Mutation trials on a minibinder for a Microbacterium protein

The target was a protein-tyrosine-phosphatase-like N-terminal domain-containing protein from Microbacterium.

Target sequence: MNAHRGQDGLLSPDLVLHRAAERLAHQFTGTVNEETVERVVFESYTALARTAAVTTHLPTVAEKFARDRLTAAS

Starting binder: DNSKNYKKKILKLLKQLKKQYAKISGDPDTIKEIAELSKKAEASNLSPKDEEFAVALVEVAIENPEEVPSIVKELKVIFAQ

Here is the predicted structure of the unmutated complex.
Amino acid sequence: MNAHRGQDGLLSPDLVLHRAAERLAHQFTGTVNEETVERVVFESYTALARTAAVTTHLPTVAEKFARDRLTAAS
Amino acid sequence: DNSKNYKKKILKLLKQLKKQYAKISGDPDTIKEIAELSKKAEASNLSPKDEEFAVALVEVAIENPEEVPSIVKELKVIFAQ
Repeated sequence: MNAHRGQDGLLSPDLVLHRAAERLAHQFTGTVNEETVERVVFESYTALARTAAVTTHLPTVAEKFARDRLTAAS
Repeated sequence: DNSKNYKKKILKLLKQLKKQYAKISGDPDTIKEIAELSKKAEASNLSPKDEEFAVALVEVAIENPEEVPSIVKELKVIFAQ
């Protein structure tokens, strides 16, 4: 497993985001490759993490934003 | 296009959340807090990014009833800004 660790200046709940990327990759099978899905999920999370006032559901919101982006791109 | 008026969308979603949560016999104190959130949201002056994030949180709560109490706590923080 080639997991990202310690991306520049941000703590990422690596396992939670990888699980989210796996769920989305299944949803977009045949439409968007898994590497692209994973990238969009982590980018969405990183962007939200820079400014979020609350963080308990940050990975879930990131997954939701990533799903919207991937749906629009499909 | 109504995408620029997140406040109206937040108020609509909070009304939906309250109705759905009450319908599944959700915690009465939490239902009361959702009603109070609607007043706070109406009075709030959030940035568009904070409003977009708040919309997403309410949608997550609608989709995941078990997370409603914790999401309501977070929405209180957001609308208190």

All structures and binding outcomes here were computed, and none was measured.

Trial 1. Once Y21V/F53Q/A56T was in the starting binder, the first reference, predicted affinity was far lower. Binder Phe53 had lain against target Leu48, Val54, Leu58 and Val61, and binder Ala56 against target Val61 and Phe65; binder Tyr21 had made no lasting contact. The variant had no reliable pose, leaving the cause unresolved.

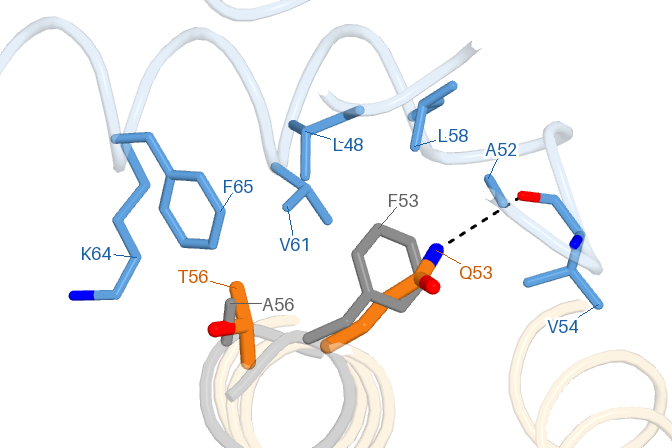
F53Q/A56T near target Leu48, Val61 and Phe65, with old side chains gray, new ones orange and target residues blue. Only one of the repeated predictions is pictured each time, with dashes for its possible hydrogen bonds; the description keeps to bonds found in a majority of the models.

Trial 2. The F53N/L57F/E67Q variant, built from the reference, was the weaker binder in the prediction. Binder Asn53 hydrogen-bonded to target Thr51 and the Ala47 backbone, while binder Phe57 and Gln67 met target Leu58 and His57, respectively. The pose shifted, pulling binder Ala56 and Val60 off the target, which may have outweighed those gains.

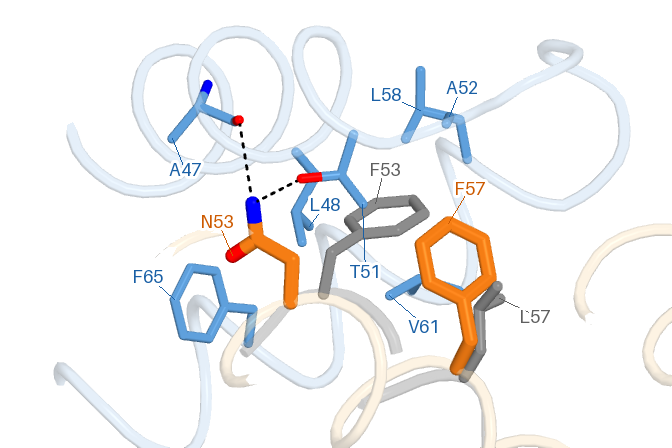
F53N/L57F near target Ala47, Thr51 and Leu58, with the old binder overlaid on the new pose.

Trial 3. With E52M/A56E/E74S, binding was predicted to be severely compromised. Binder Glu52 and Ala56 had touched target Phe65, and binder Glu74 had hydrogen-bonded to target Thr55 and Thr56. No dependable pose emerged, but a charge at binder position 56 plausibly suited its greasy surroundings poorly.

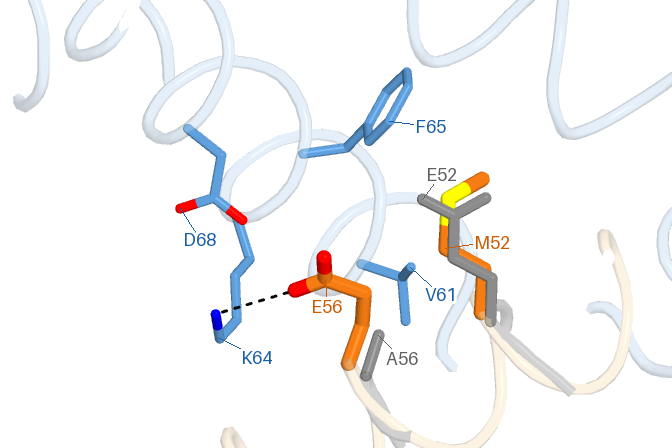
E52M/A56E beside target Val61, Lys64, Phe65 and Asp68.

Trial 4. When E52K/A56V/S70D was put into the binder, predicted affinity fell. Binder Lys52 formed a salt bridge with target Asp68, and binder Val56 added contact with target Lys64. However, binder Asp70 lost the serine's hydrogen bond to target His57, and binder Glu59 lost its bridge to target Lys64, perhaps the costlier changes.

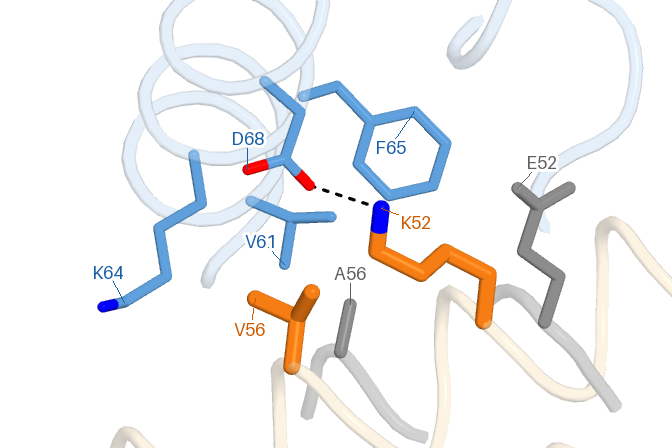
E52K/A56V beside target Val61, Lys64, Phe65 and Asp68.

Trial 5. Introducing K7R/F53M/E74N gave much looser predicted binding. Binder Lys7 had lain outside the interface, whereas binder Phe53 and Glu74 had both touched target Val54. Without a trustworthy pose, their effects could not be separated.

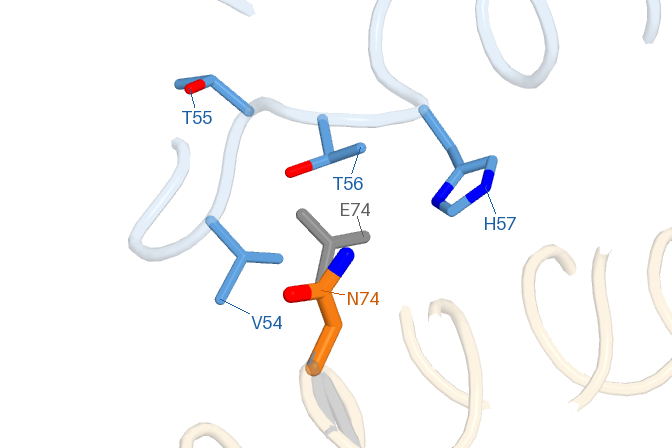
E74N near target Val54, Thr55 and Thr56, with the variant overlaid on the earlier pose.

Trial 6. Once F53W/E63Q/E74L was in place, computed affinity was much lower. The model could not place this binder reliably. Binder Gln63 lacked the charge for the former salt bridge to target Lys64, and the Leu74 side chain could not reproduce the glutamate's hydrogen bonds; either might have mattered, as might the bulk of binder Trp53.

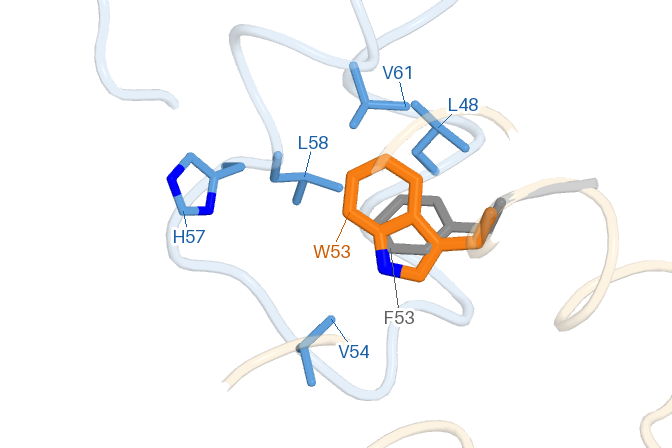
F53W near target Leu48, Val54 and Val61, with the variant overlaid on the earlier pose.

Trial 7. Built from the reference, L57M/E67A/S70Y was predicted to be a far weaker binder. Binder Leu57 had rested on target His57, binder Glu67 had grazed it and binder Ser70 had hydrogen-bonded to it. Reshaping all its neighbours together may have been disruptive, though the pose was too uncertain to tell.

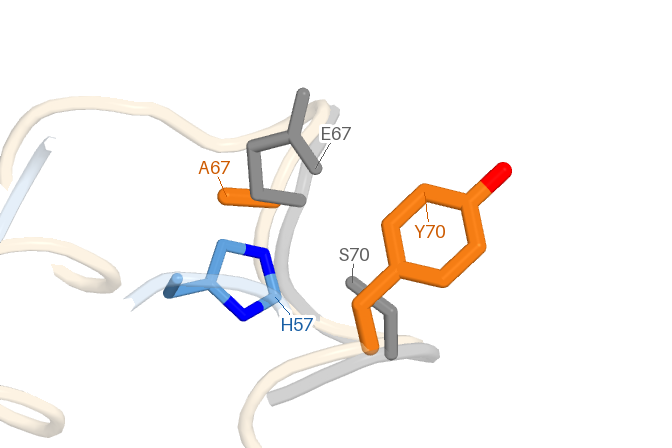
E67A/S70Y near target His57, with the variant overlaid on the earlier pose.

Trial 8. With E59R/E63L/I78V, modelled binding was badly impaired. Binder Glu59 and Glu63 had both paired with target Lys64, and binder Ile78 had touched target Val54. No credible pose remained, possibly because a positive charge and a hydrocarbon had replaced the lysine's acidic partners.

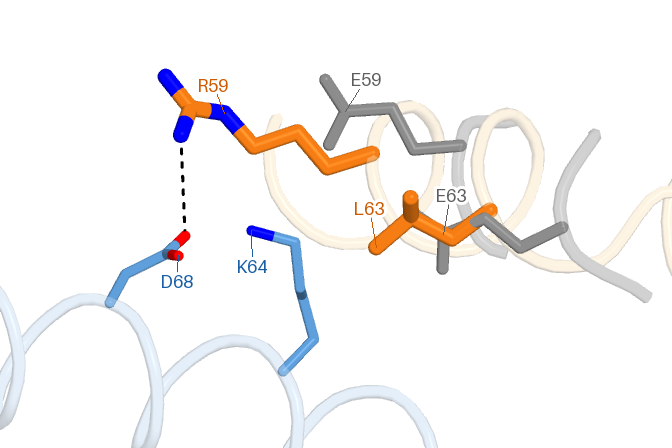
E59R/E63L beside target Lys64 and Asp68.

Trial 9. When F53M/E67F/E74N went into the binder, predicted affinity fell sharply. Binder Met53 moved toward target Ala47 and Phe65, while binder Phe67 and Asn74 engaged target His57. The shifted pose broke the bridge between binder Glu63 and target Lys64 and brought binder Glu59 near target Asp68, an apparently poor electrostatic exchange.

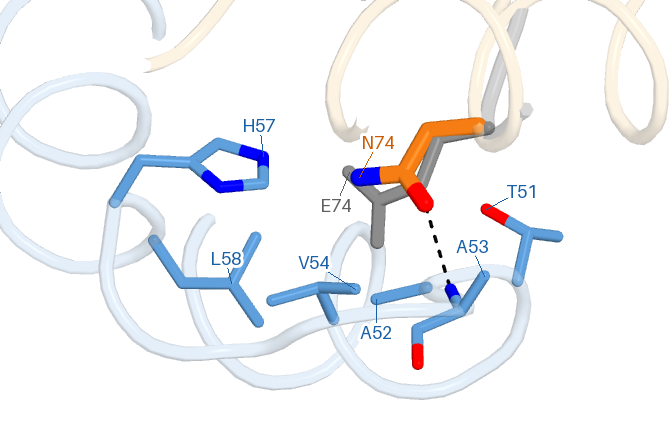
E74N near target Ala52, Ala53 and His57, with the old binder overlaid on the new pose.

Trial 10. Introducing F53N/A56K/E63Q loosened predicted binding greatly. No convincing pose was found. Binder Phe53 and Ala56 had covered hydrophobic surface around target Val61, and adding a lysine near target Lys64 while neutralizing binder Glu63 may have been unfavorable.

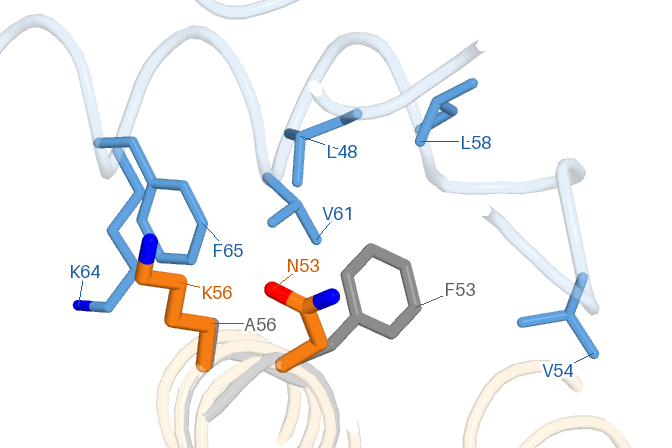
F53N/A56K near target Leu48, Val61 and Lys64, with the variant overlaid on the earlier pose.

Trial 11. Once I71A/E74N/V77E was in the sequence, expected affinity was far lower. Binder Ile71 had leaned on target His57, and binder Glu74 and Val77 on target Val54. The new pose was unresolved, but smaller or charged replacements may have weakened the packing along this loop.

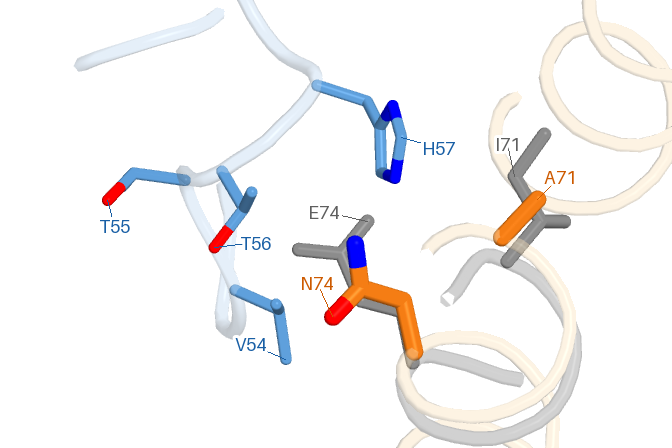
I71A/E74N beside target Val54, Thr55, Thr56 and His57.

Trial 12. The K9E/K49F/L57H variant was predicted to be a much stronger binder than the reference, and replaced it. Binder Lys49 had made no lasting contact, but Phe49 settled against target Ala47, Leu48 and Phe65, a hydrophobic patch suited to an aromatic ring. This seemed the likeliest contributor, although it was not tested alone. Binder His57 kept the leucine's contact with target Val61 but left target His57, and binder Glu9 stayed outside the interface. Binder Glu52 gained a salt bridge with target Arg69.

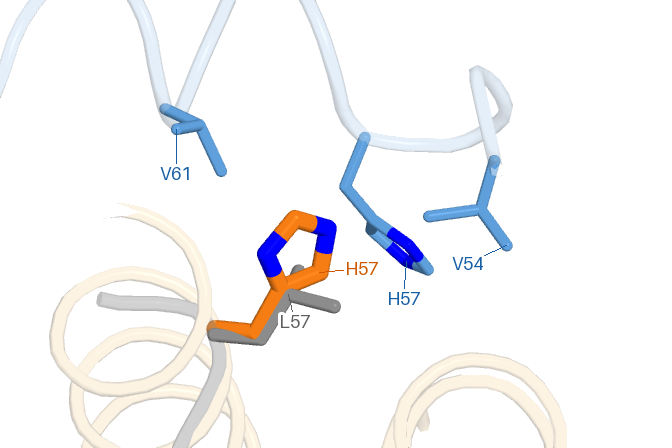
L57H beside target Val54, His57 and Val61.

Trial 13. With S38I/A56T/S70D, predicted binding was strongly compromised. Binder Thr56 kept the alanine's partners, binder Asp70 only brushed target His57, and binder position 38 stayed clear of the target. Binder Glu74 lost a hydrogen bond to target Thr56, but such modest changes did not explain the size of the drop.

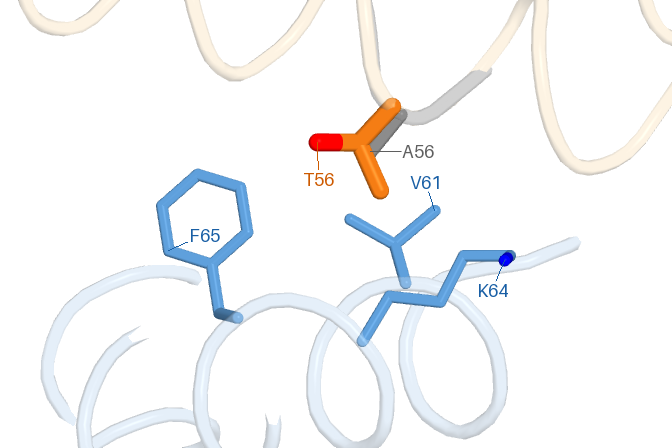
A56T beside target Val61, Lys64 and Phe65.

Trial 14. When F53Q/E67W/V68A was put into the binder, predicted affinity rose, and this became the reference. Binder Trp67 traded the glutamate's hydrogen bond to target His57 for packing against target His57 and Thr60, plausibly helped by its broad ring. Binder Gln53 kept target Leu48 and reached Phe65 but released Val54, Leu58 and Val61; binder Ala68 made no lasting contact. F53Q had also appeared in trial 1, so its acceptance probably depended on the accompanying residues, perhaps binder Phe49.

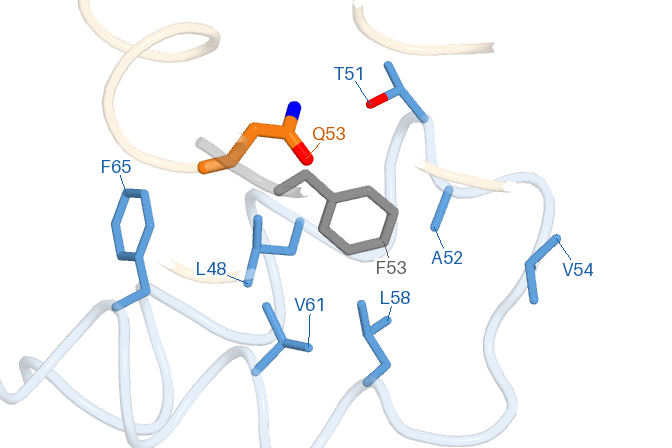
F53Q among target Leu48, Val54, Val61 and Phe65.

Trial 15. Introducing F49Y/E52Q/E74R gave looser modelled binding. Binder Tyr49 hydrogen-bonded to target Glu43 but left target Leu48, and binder Gln52 lost the bridge to target Arg69. Binder Arg74 bonded to the backbone of target Leu48 instead of Ala53 and Val54. The new polar contacts apparently did not repay those losses.

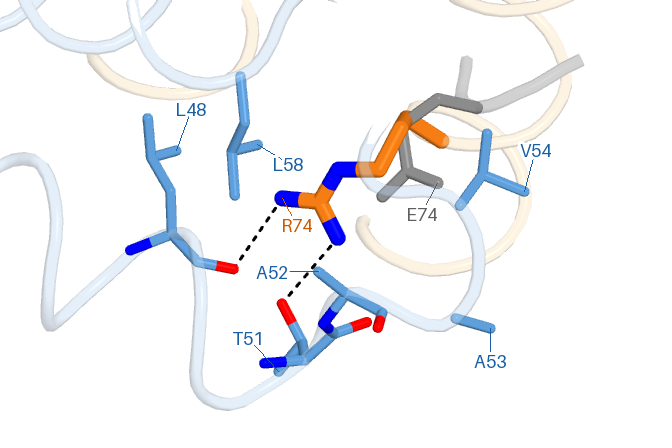
E74R near target Leu48, Ala52, Ala53 and Val54.

Trial 16. Once A56T/S70D/E74N was in place, predicted affinity was about the same, and the reference was kept. Binder Asn74 preserved the backbone hydrogen bonds to target Ala53 and Val54, binder Asp70 kept the bond to target His57, and binder Thr56 added target Val61. Binder Glu59 replaced Glu63 as the salt-bridge partner of target Lys64. Conserving these interactions probably explained the tolerance.

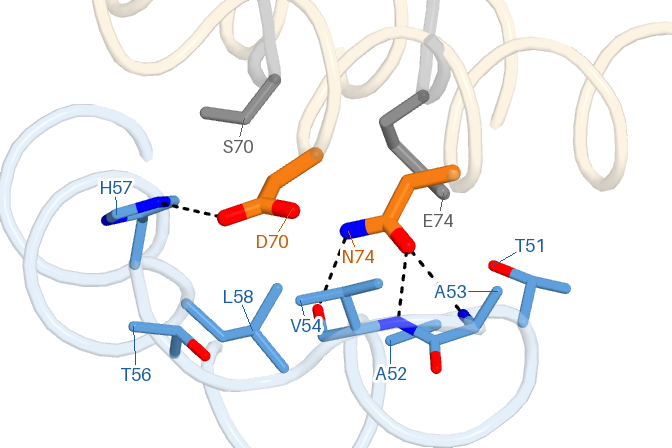
S70D/E74N near target Ala53, Val54 and His57.

Trial 17. The A56G/V60I/E74Y variant, built from the reference, was a far weaker binder by prediction. Binder Ala56 and Val60 had fitted against the target helix around Lys64, and binder Glu74 had held the target loop's backbone. With no reliable pose, helix loosening by glycine and crowding by the larger residues remained conjectures.

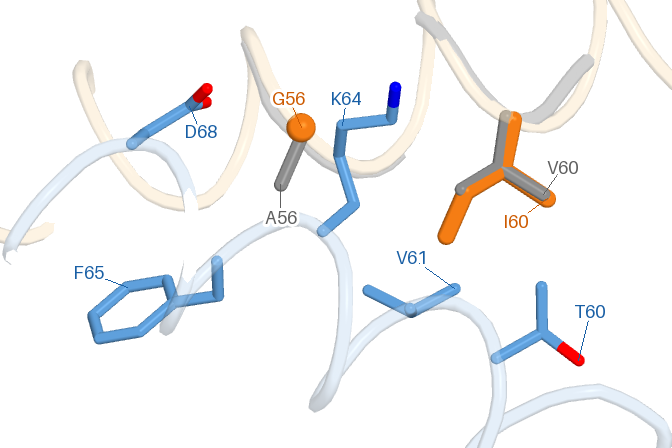
A56G/V60I near target Thr60, Val61 and Lys64, with the variant overlaid on the earlier pose.

Trial 18. With F49L/E63M/W67Q, binding was expected to suffer greatly. The binder gave up the Phe49 ring at target Leu48 and Phe65, the Trp67 ring at target His57, and the Glu63 charge at target Lys64. Its pose was uncertain, and any of these losses could have contributed.

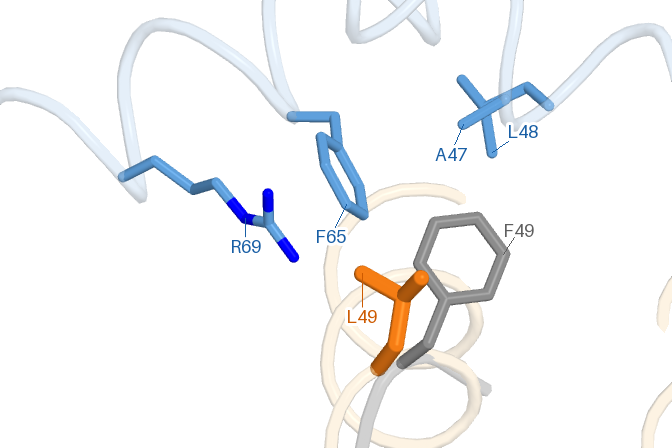
F49L near target Ala47, Leu48 and Phe65, with the variant overlaid on the earlier pose.

The best design came from trial 14 and carried K9E/K49F/F53Q/L57H/E67W/V68A. It was predicted to bind far better than the start, with a confidently modelled interface.

Final binder: DNSKNYKKEILKLLKQLKKQYAKISGDPDTIKEIAELSKKAEASNLSPFDEEQAVAHVEVAIENPEWAPSIVKELKVIFAQ

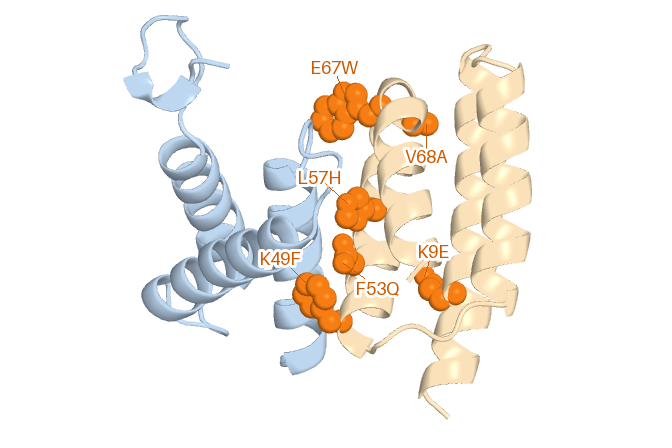
The final complex, with the target pale blue, the binder pale orange and side chains changed from the start as orange spheres.

The predictions favored aromatic side chains at both ends of the binder's interface: Phe49 on target Ala47, Leu48 and Phe65, and Trp67 on target His57 and Thr60. Between them, compact binder Ala56 and Val60 fitted the target helix, flanked by Gln53 and His57, with threonine tolerated at 56 in one combination. Acids were favored at binder position 52, facing target Arg69, and at 59 or 63, facing target Lys64. Small hydrogen-bonding residues suited binder position 70, beside target His57, and glutamate, or in one setting asparagine, suited 74, against the backbone of target Ala53 and Val54.

The predictions disfavored variants that charged binder position 56, removed the acid at 63, placed bulky residues at 70 or 74, or gave up the rings at 49 and 67. Because mutations were always combined, these preferences remained inferences.